# Minibinder recognition of an HD-GYP domain-containing protein

The surface covered by the binder was a largely hydrophobic patch, formed by target helices and bordered by loops and charged side chains. It belonged to an HD-GYP domain-containing protein from Candidatus Woesearchaeota, of which the sequence below may be a single domain. All structures and binding effects described here were computed, and none was measured.

Target sequence: MVRVTSYTITPELERLKLERSSTFQHSHEVADLSLKVYHGLKRYCHAGPSFIERVVGIFNGDMGRFNHICFELDYLGEQDMLDGAMYHDIGKLCLDDDMLVQRSNLREWERKEIETHSQHGYEMMKNFFSQRGDVLDCILYHHESYNGKGYPTRLKAEDIPLCARIVTVADHFDAMTHRPSFDENNNVLSPKEVGEALVEMTKMKKKYDPLVFMIFKQVVSSKK

The starting binder comprised 64 residues, arranged as two helices joined by a loop: MSEEYERELEEILDELRELKDEYGEFFREQFENPEAYGSDEFLDAHYDAIDRIAPLYERYIALQ

Predicted starting complex, target first:
Amino acid sequence: MVRVTSYTITPELERLKLERSSTFQHSHEVADLSLKVYHGLKRYCHAGPSFIERVVGIFNGDMGRFNHICFELDYLGEQDMLDGAMYHDIGKLCLDDDMLVQRSNLREWERKEIETHSQHGYEMMKNFFSQRGDVLDCILYHHESYNGKGYPTRLKAEDIPLCARIVTVADHFDAMTHRPSFDENNNVLSPKEVGEALVEMTKMKKKYDPLVFMIFKQVVSSKK
Amino acid sequence: MSEEYERELEEILDELRELKDEYGEFFREQFENPEAYGSDEFLDAHYDAIDRIAPLYERYIALQ
Repeated sequence: MVRVTSYTITPELERLKLERSSTFQHSHEVADLSLKVYHGLKRYCHAGPSFIERVVGIFNGDMGRFNHICFELDYLGEQDMLDGAMYHDIGKLCLDDDMLVQRSNLREWERKEIETHSQHGYEMMKNFFSQRGDVLDCILYHHESYNGKGYPTRLKAEDIPLCARIVTVADHFDAMTHRPSFDENNNVLSPKEVGEALVEMTKMKKKYDPLVFMIFKQVVSSKK
Repeated sequence: MSEEYERELEEILDELRELKDEYGEFFREQFENPEAYGSDEFLDAHYDAIDRIAPLYERYIALQ
């Protein structure tokens, strides 16, 4: 089993750790949660054949798509899941400190500038990770939304690489539970508790892969 | 008891079969229509089915 501390070290990640320590800490938490979801999906896909065959039958005609996530999981390595999560925000090294301040009521140009981190991260790391496409996919696509309304390319559903679908859920959860939020007057609010975050994410559930989200909820609700 | 575990497993599998009866034709029809993939109707049905499967999965793994 890959440990969260076994991530690949590069000068770029060392820079993130030194110059953007809160982003590095966030990436570490996202990696830990992503690995737990990855293993939860592995356990689900290896549930007893009587259960799995029944579930597959419910999605008749879509057998390939349901079976597709378990098939995709066989091609997603544990190390690539870890590194994809660790590096997903590496492109924030290209943003000014002012852009990284959390607040409500961001102007449209500020939102667009922050969104460039996925493409900048991809460009920054594409040569180093040229043989590890799943890592690059996490960097580039972790803001794609399962309903097709994300960025940078508005991929839909299973067109989004599985590693990115996992990172999306972990990223949203960490942001809600470890970062302050703001009310309409820009007053600082405490980070959400797990239950509050789950309620909020459920309101936006179409952003997430349904099976990934099901396993994610089990993972974060477990006391083990 | 082994009899109690067998009864609970049978209930879980029966509930899954009922879900197949409820959703199977819809998802079969979606397979024939690639324009429907990723649509709001597809996502609604997918989530509705998964939300019904989730507690069955939790009951199932509790038996193991």

Its first helix lay along target F51, R54, I58 and F59, its loop approached target R65 and E158, and its second helix crossed target K205, K206, P210 and M214. Each variant was made from, and compared with, the best design at that point, termed the current lead.

## The central patch and its margins

I50->K replaced a second-helix isoleucine that sat among target F59, P210, L211 and M214. The calculation strongly disfavored it, and the starting design remained the current lead. The variant could not be placed reliably on the target, so its contacts were unknown, but burying a charge among nonpolar side chains was the likely cost.

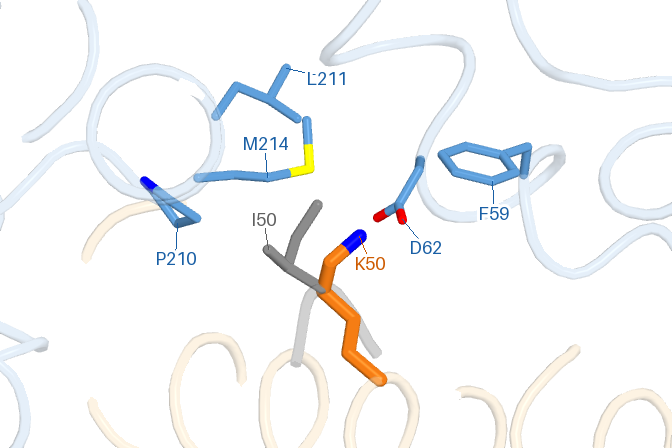
Binder I50->K near target F59, P210, L211 and M214, with the old side chain in gray, the new one in orange and target residues in blue. These views use one predicted model apiece and draw its polar contacts as dashes; some don't hold up in repeat predictions, and the text doesn't count them.

F27->Y added a hydroxyl to a first-helix ring that rested on target F59. Predicted stability was essentially unchanged, and the substitution was not kept. The tyrosine lay against target M63 and F66 instead, suggesting that an aromatic ring here could find comparable packing nearby.

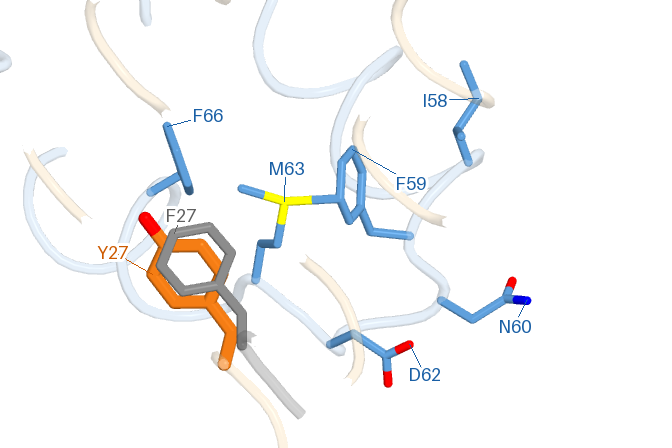
Binder F27->Y with target F59, M63 and F66.

D44->Y replaced a second-helix aspartate that formed a salt bridge with target K206. It was predicted to destabilize the complex and was discarded. The new ring still touched the lysine, but this packing probably could not compensate for the lost charge pair.

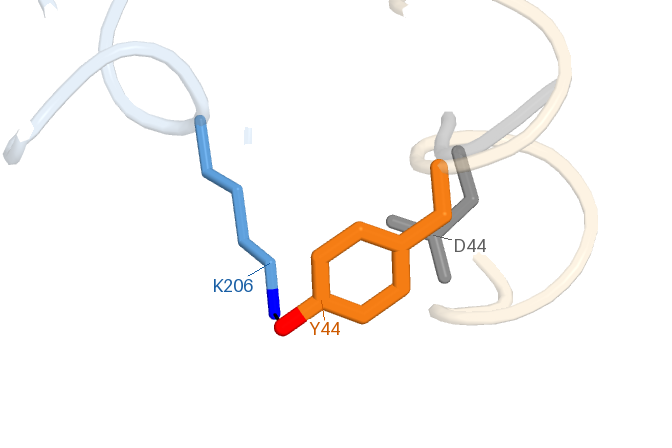
Binder D44->Y beside target K206.

L56->N/I61->V altered two residues late in the second helix, which grazed target F51 and Q218, respectively. The calculation was indifferent to the pair, and the current lead stood. Binder N56 still grazed target F51, V61 had no persistent partner, and the backbone of binder L13 gained a hydrogen bond to target R54. Both substituted positions appeared peripheral.

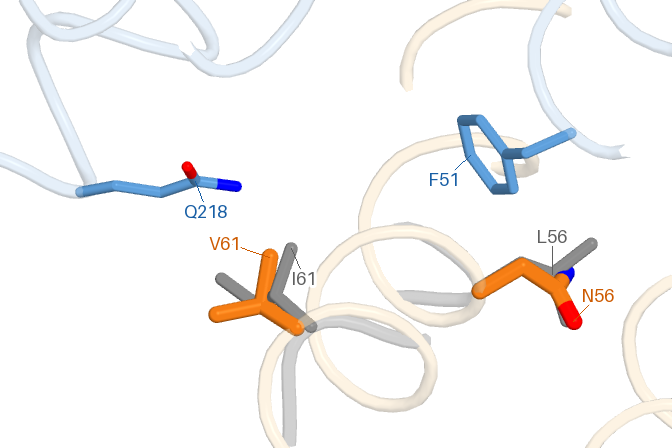
Binder L56->N/I61->V with target F51 and Q218.

E32->N removed a charge near the end of the first helix, where the glutamate made no lasting contact with the target. The variant was favored by the calculation and became the current lead. The asparagine likewise stayed clear of the target, although distant binder Y60 gained a hydrogen bond to the backbone of target A47. The local contacts did not explain the improvement.

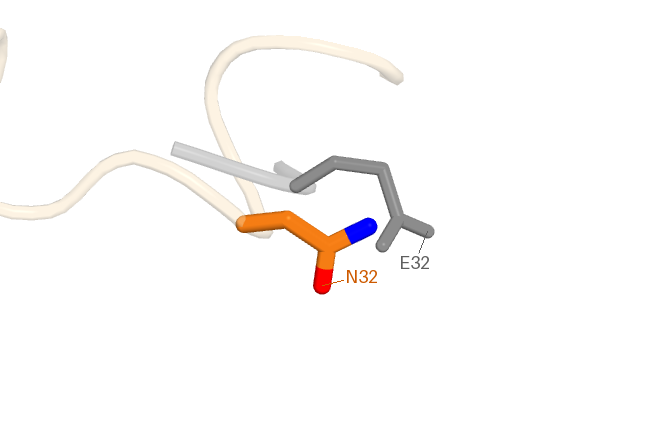
Binder E32->N, with no target residue near enough to be drawn.

I50->F enlarged the side chain lodged among target F59, P210, L211 and M214. The calculation disfavored this variant, which was set aside. The ring kept those partners and reached target F66; elsewhere, binder Y57 gained contact with target M214 and binder H46 left target P210. In this background, the added bulk may have disturbed neighboring packing.

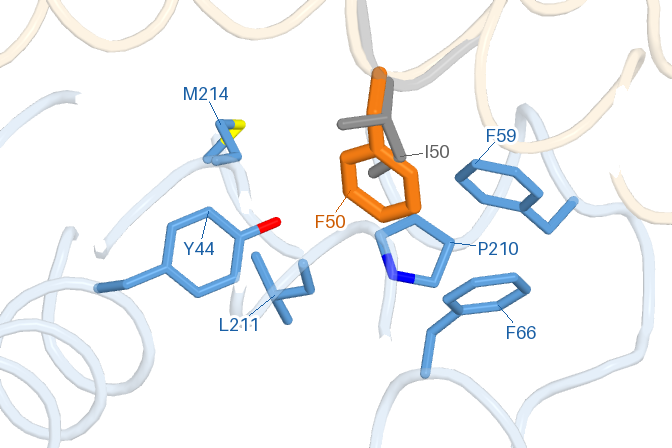
Binder I50->F among target F59, F66, P210, L211 and M214.

## The helical faces and adjoining loops

L13->Y/F31->Y changed two first-helix residues: the leucine lay against target S50 and R54, and the phenylalanine against target R65. The pair was predicted to stabilize the complex and joined E32->N in the current lead. Binder Y13 rested on target R54, binder Y31 moved to target N60 and M63, and binder Y60 lost its hydrogen bond to target A47. Tyrosine, a ring with a polar tip, plausibly suited these partly polar margins, but neither substitution could be credited alone.

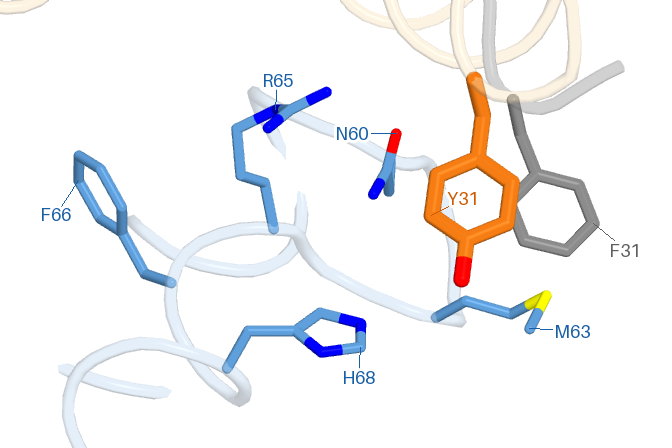
Binder F31->Y with target N60, M63 and R65.

H46->N shortened a second-helix residue that touched target F59 and P210. The computed effect was neutral, so histidine was retained. The asparagine kept contact with target P210 and gave up F59 for a hydrogen bond to target N67, apparently an even exchange.

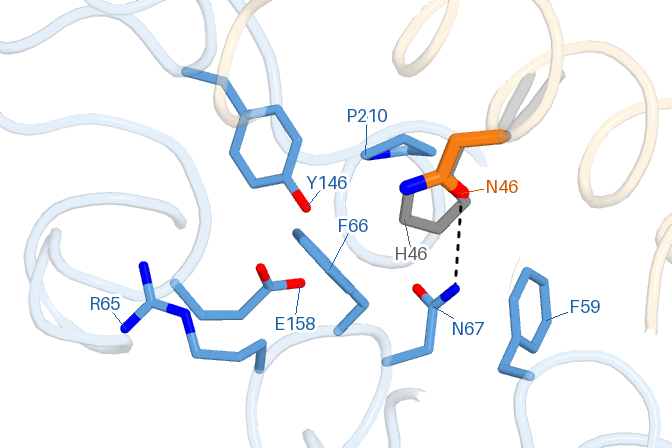
Binder H46->N with target F59, N67 and P210.

A49->V added bulk where alanine met target F59. It was neither favored nor disfavored by the calculation and was not adopted. Valine reached both target I58 and F59, but binder I53 lost those same partners and binder F27 lost target I58. Packing seemed to have been redistributed without net benefit.

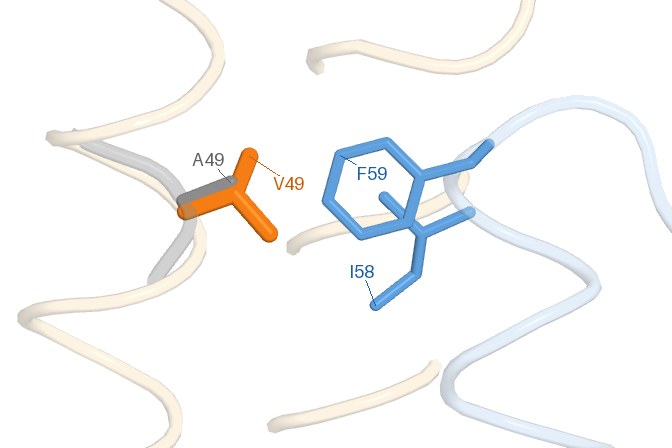
Binder A49->V beside target I58 and F59.

Y23->F/Y47->L replaced a tyrosine in each helix. Binder Y23 only brushed target I58, whereas binder Y47 hydrogen-bonded to the backbone of target K205 and Y208 and lay against target K205, P210 and F213. The variant was predicted to destabilize the complex and was dropped. Binder F23 still brushed its partner, while L47 touched target K205, K206 and P210 without hydrogen bonding. Among other shifts, binder D40 and L43 lost target K206. The missing backbone bonds were a plausible cause, though the substitutions were not separated.

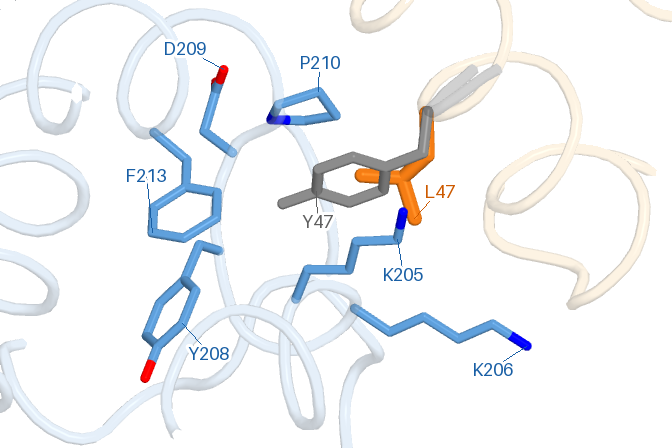
Binder Y47->L with target K205, K206, Y208 and P210.

F27->R/D40->E altered the ring lying on target I58 and F59, together with an aspartate paired with target K206. The calculation strongly disfavored the combination, leaving the current lead in place. Glutamate preserved the salt bridge, but arginine merely skimmed target N60 and G61. Loss of hydrophobic packing at binder position 27 seemed the likelier cause, although the glutamate may also have contributed.

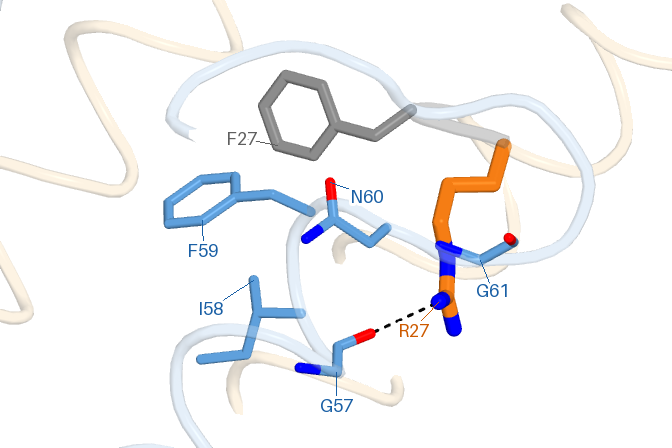
Binder F27->R with target I58, F59, N60 and G61.

F42->I replaced a ring early in the second helix that had no sustained target contact. It was predicted to destabilize the complex and was not kept. Isoleucine also stayed off the target, yet contacts shifted widely: binder F27 left target I58, binder Y31 left target M63, and binder S39 replaced Y37 in hydrogen bonding to target K156. The phenylalanine may have acted indirectly, by supporting the binder's own fold.

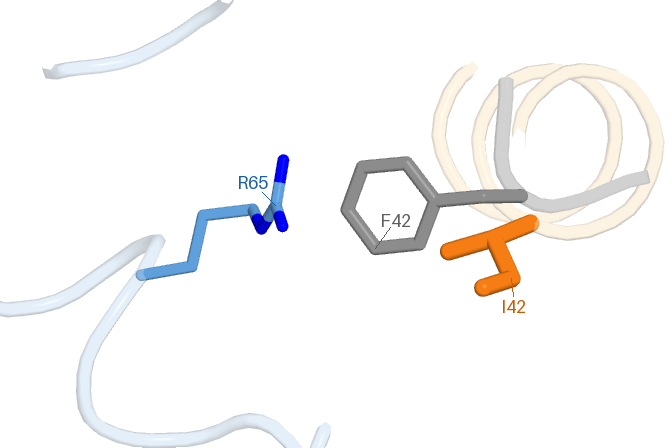
Binder F42->I with target R65.

## The hydrophobic center and the lysine-bearing edge

I50->F was made again, now in a binder carrying Y13 and Y31, where the isoleucine still contacted target F59, P210, L211 and M214. Here the calculation favored it, and the variant became the current lead. The ring lay on target F59, P210 and L211, while binder Y31 left target M63 to pack against and hydrogen-bond to target E158. Binder Y37 exchanged a hydrogen bond with target K156 for one to the backbone of target D159. Since the two backgrounds differed only by L13->Y/F31->Y, that pair presumably allowed a fit that accommodated the larger side chain.

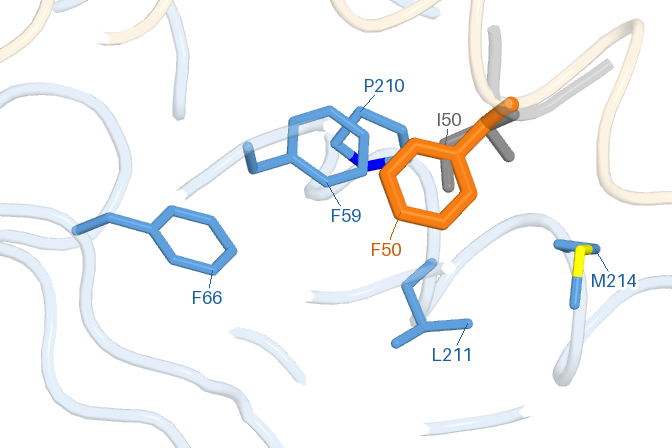
Binder I50->F with target F59, F66, P210, L211 and M214.

Y47->V/Y57->N replaced two second-helix tyrosines. Binder Y47 hydrogen-bonded to the backbone of target K205 and Y208, and binder Y57 spanned target Y44, F51, M214 and Q218. The pair was predicted to destabilize the complex greatly and was rejected. Valine touched target K205 and P210 but could not form the hydrogen bonds, while asparagine no longer reached target M214 or Q218. Either loss, or both, could have accounted for the penalty.

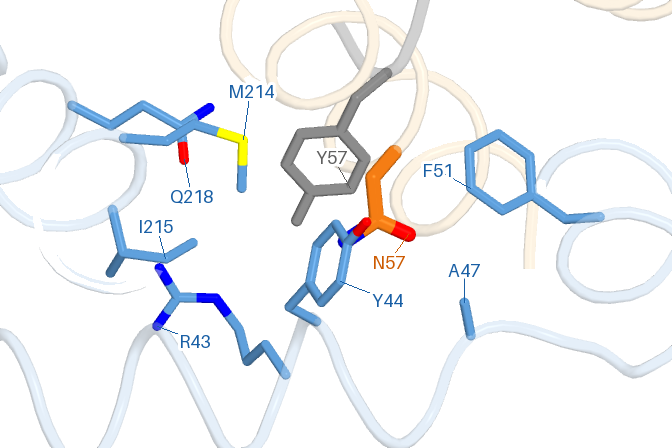
Binder Y57->N with target Y44, F51, M214 and Q218.

F27->L put an aliphatic side chain in place of the ring covering target I58 and F59. The calculation disfavored it, so phenylalanine stayed. Leucine retained only target F59. Given that tyrosine had been tolerated even with different partners, this position appeared to need aromatic size or shape as well as hydrophobicity.

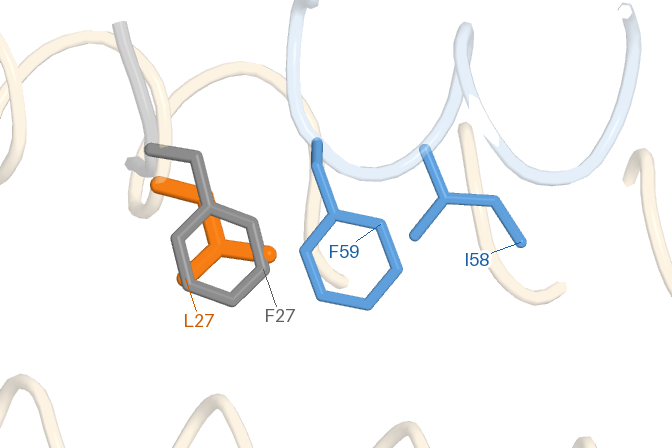
Binder F27->L beside target I58 and F59.

Y47->H exchanged the tyrosine that rested on target K205 and P210 and hydrogen-bonded to the backbone of target K205 and Y208. The variant was predicted to destabilize the complex and was not carried forward. Histidine preserved these interactions and added target F213, and new salt bridges formed nearby. However, binder F27 lost target I58 and binder Y31 lost target E158. The shorter side chain may have reached its partners by shifting the binder at the expense of the first helix.

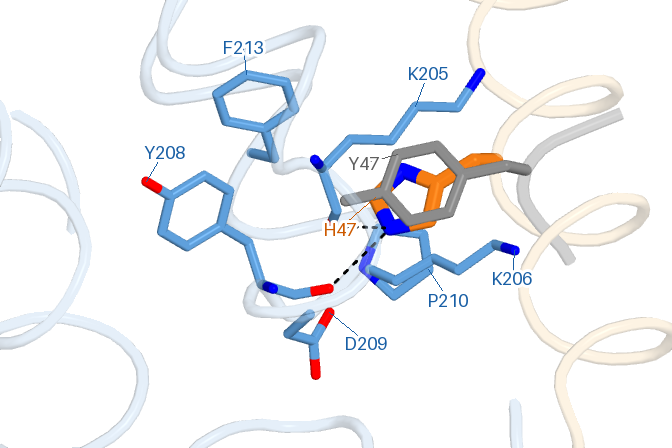
Binder Y47->H with target K205, Y208, P210 and F213.

L43->I changed the branching of a residue set against target Y146, N147 and K206. Computed stability stayed about level, and the current lead was retained. Isoleucine kept the same partners, while binder F42 gained target Y146 and binder D51 lost its salt bridge to target K205. The site seemed to accept either aliphatic shape.

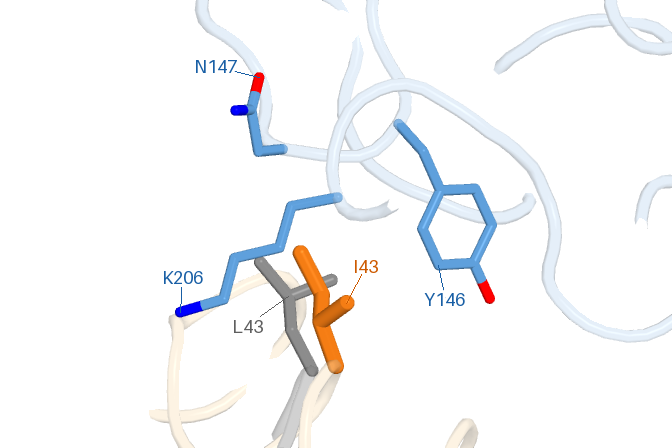
Binder L43->I with target Y146, N147 and K206.

R17->D reversed the charge of a first-helix residue with no regular target partner. It was disfavored by the calculation, and arginine was kept. The aspartate formed a salt bridge with target R54, but binder F27 parted from target I58 and binder Y31 from target E158. The new charge pair may have drawn the helix away from more useful contacts.

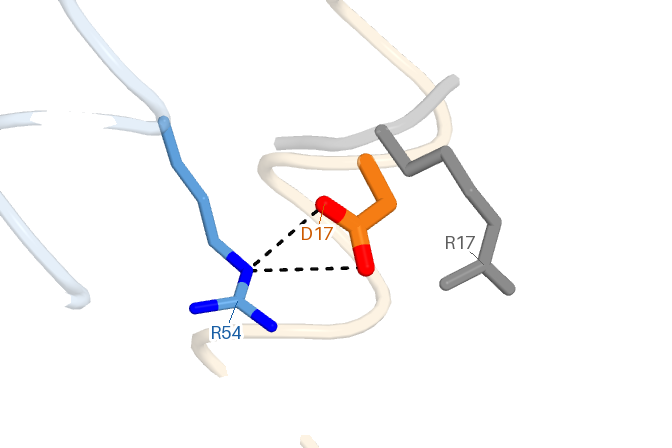
Binder R17->D beside target R54.

## The interface as a whole

The best design carried L13->Y/F31->Y/E32->N/I50->F. The calculation strongly favored it over the starting binder, and its interface was predicted with confidence.

Final sequence: MSEEYERELEEIYDELRELKDEYGEFFREQYNNPEAYGSDEFLDAHYDAFDRIAPLYERYIALQ

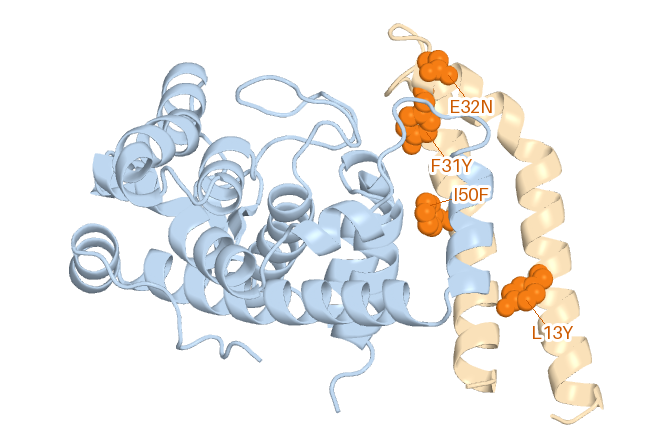
The whole final complex, with the target in pale blue, the binder in pale orange and side chains that differ from the start as orange spheres.

The predictions favored a binder with a nonpolar center and aromatic residues around it. Binder position 50 needed a hydrophobic side chain against target F59, P210 and L211, with phenylalanine preferred to isoleucine only once binder Y13 and Y31 were present. Binder position 27, beside target I58 and F59, was best served by an aromatic ring. Binder I12, L16, L19 and I53 completed the cover over target F51, V55 and I58, although they were never varied.

At the margins, the predictions favored tyrosine at binder position 47, where it reached the target backbone, and aspartate at position 44, opposite target K206. They also supported binder Y13 and Y31 as a pair, N32 and the ring of F42; support for binder Y57 came only from a double substitution. Modest changes at binder positions 43, 46, 49, 56 and 61 made little computed difference. The changes to avoid, by these predictions, were placing charge on the hydrophobic patch, shrinking the aromatic side chains, and gaining a peripheral salt bridge at the expense of established packing.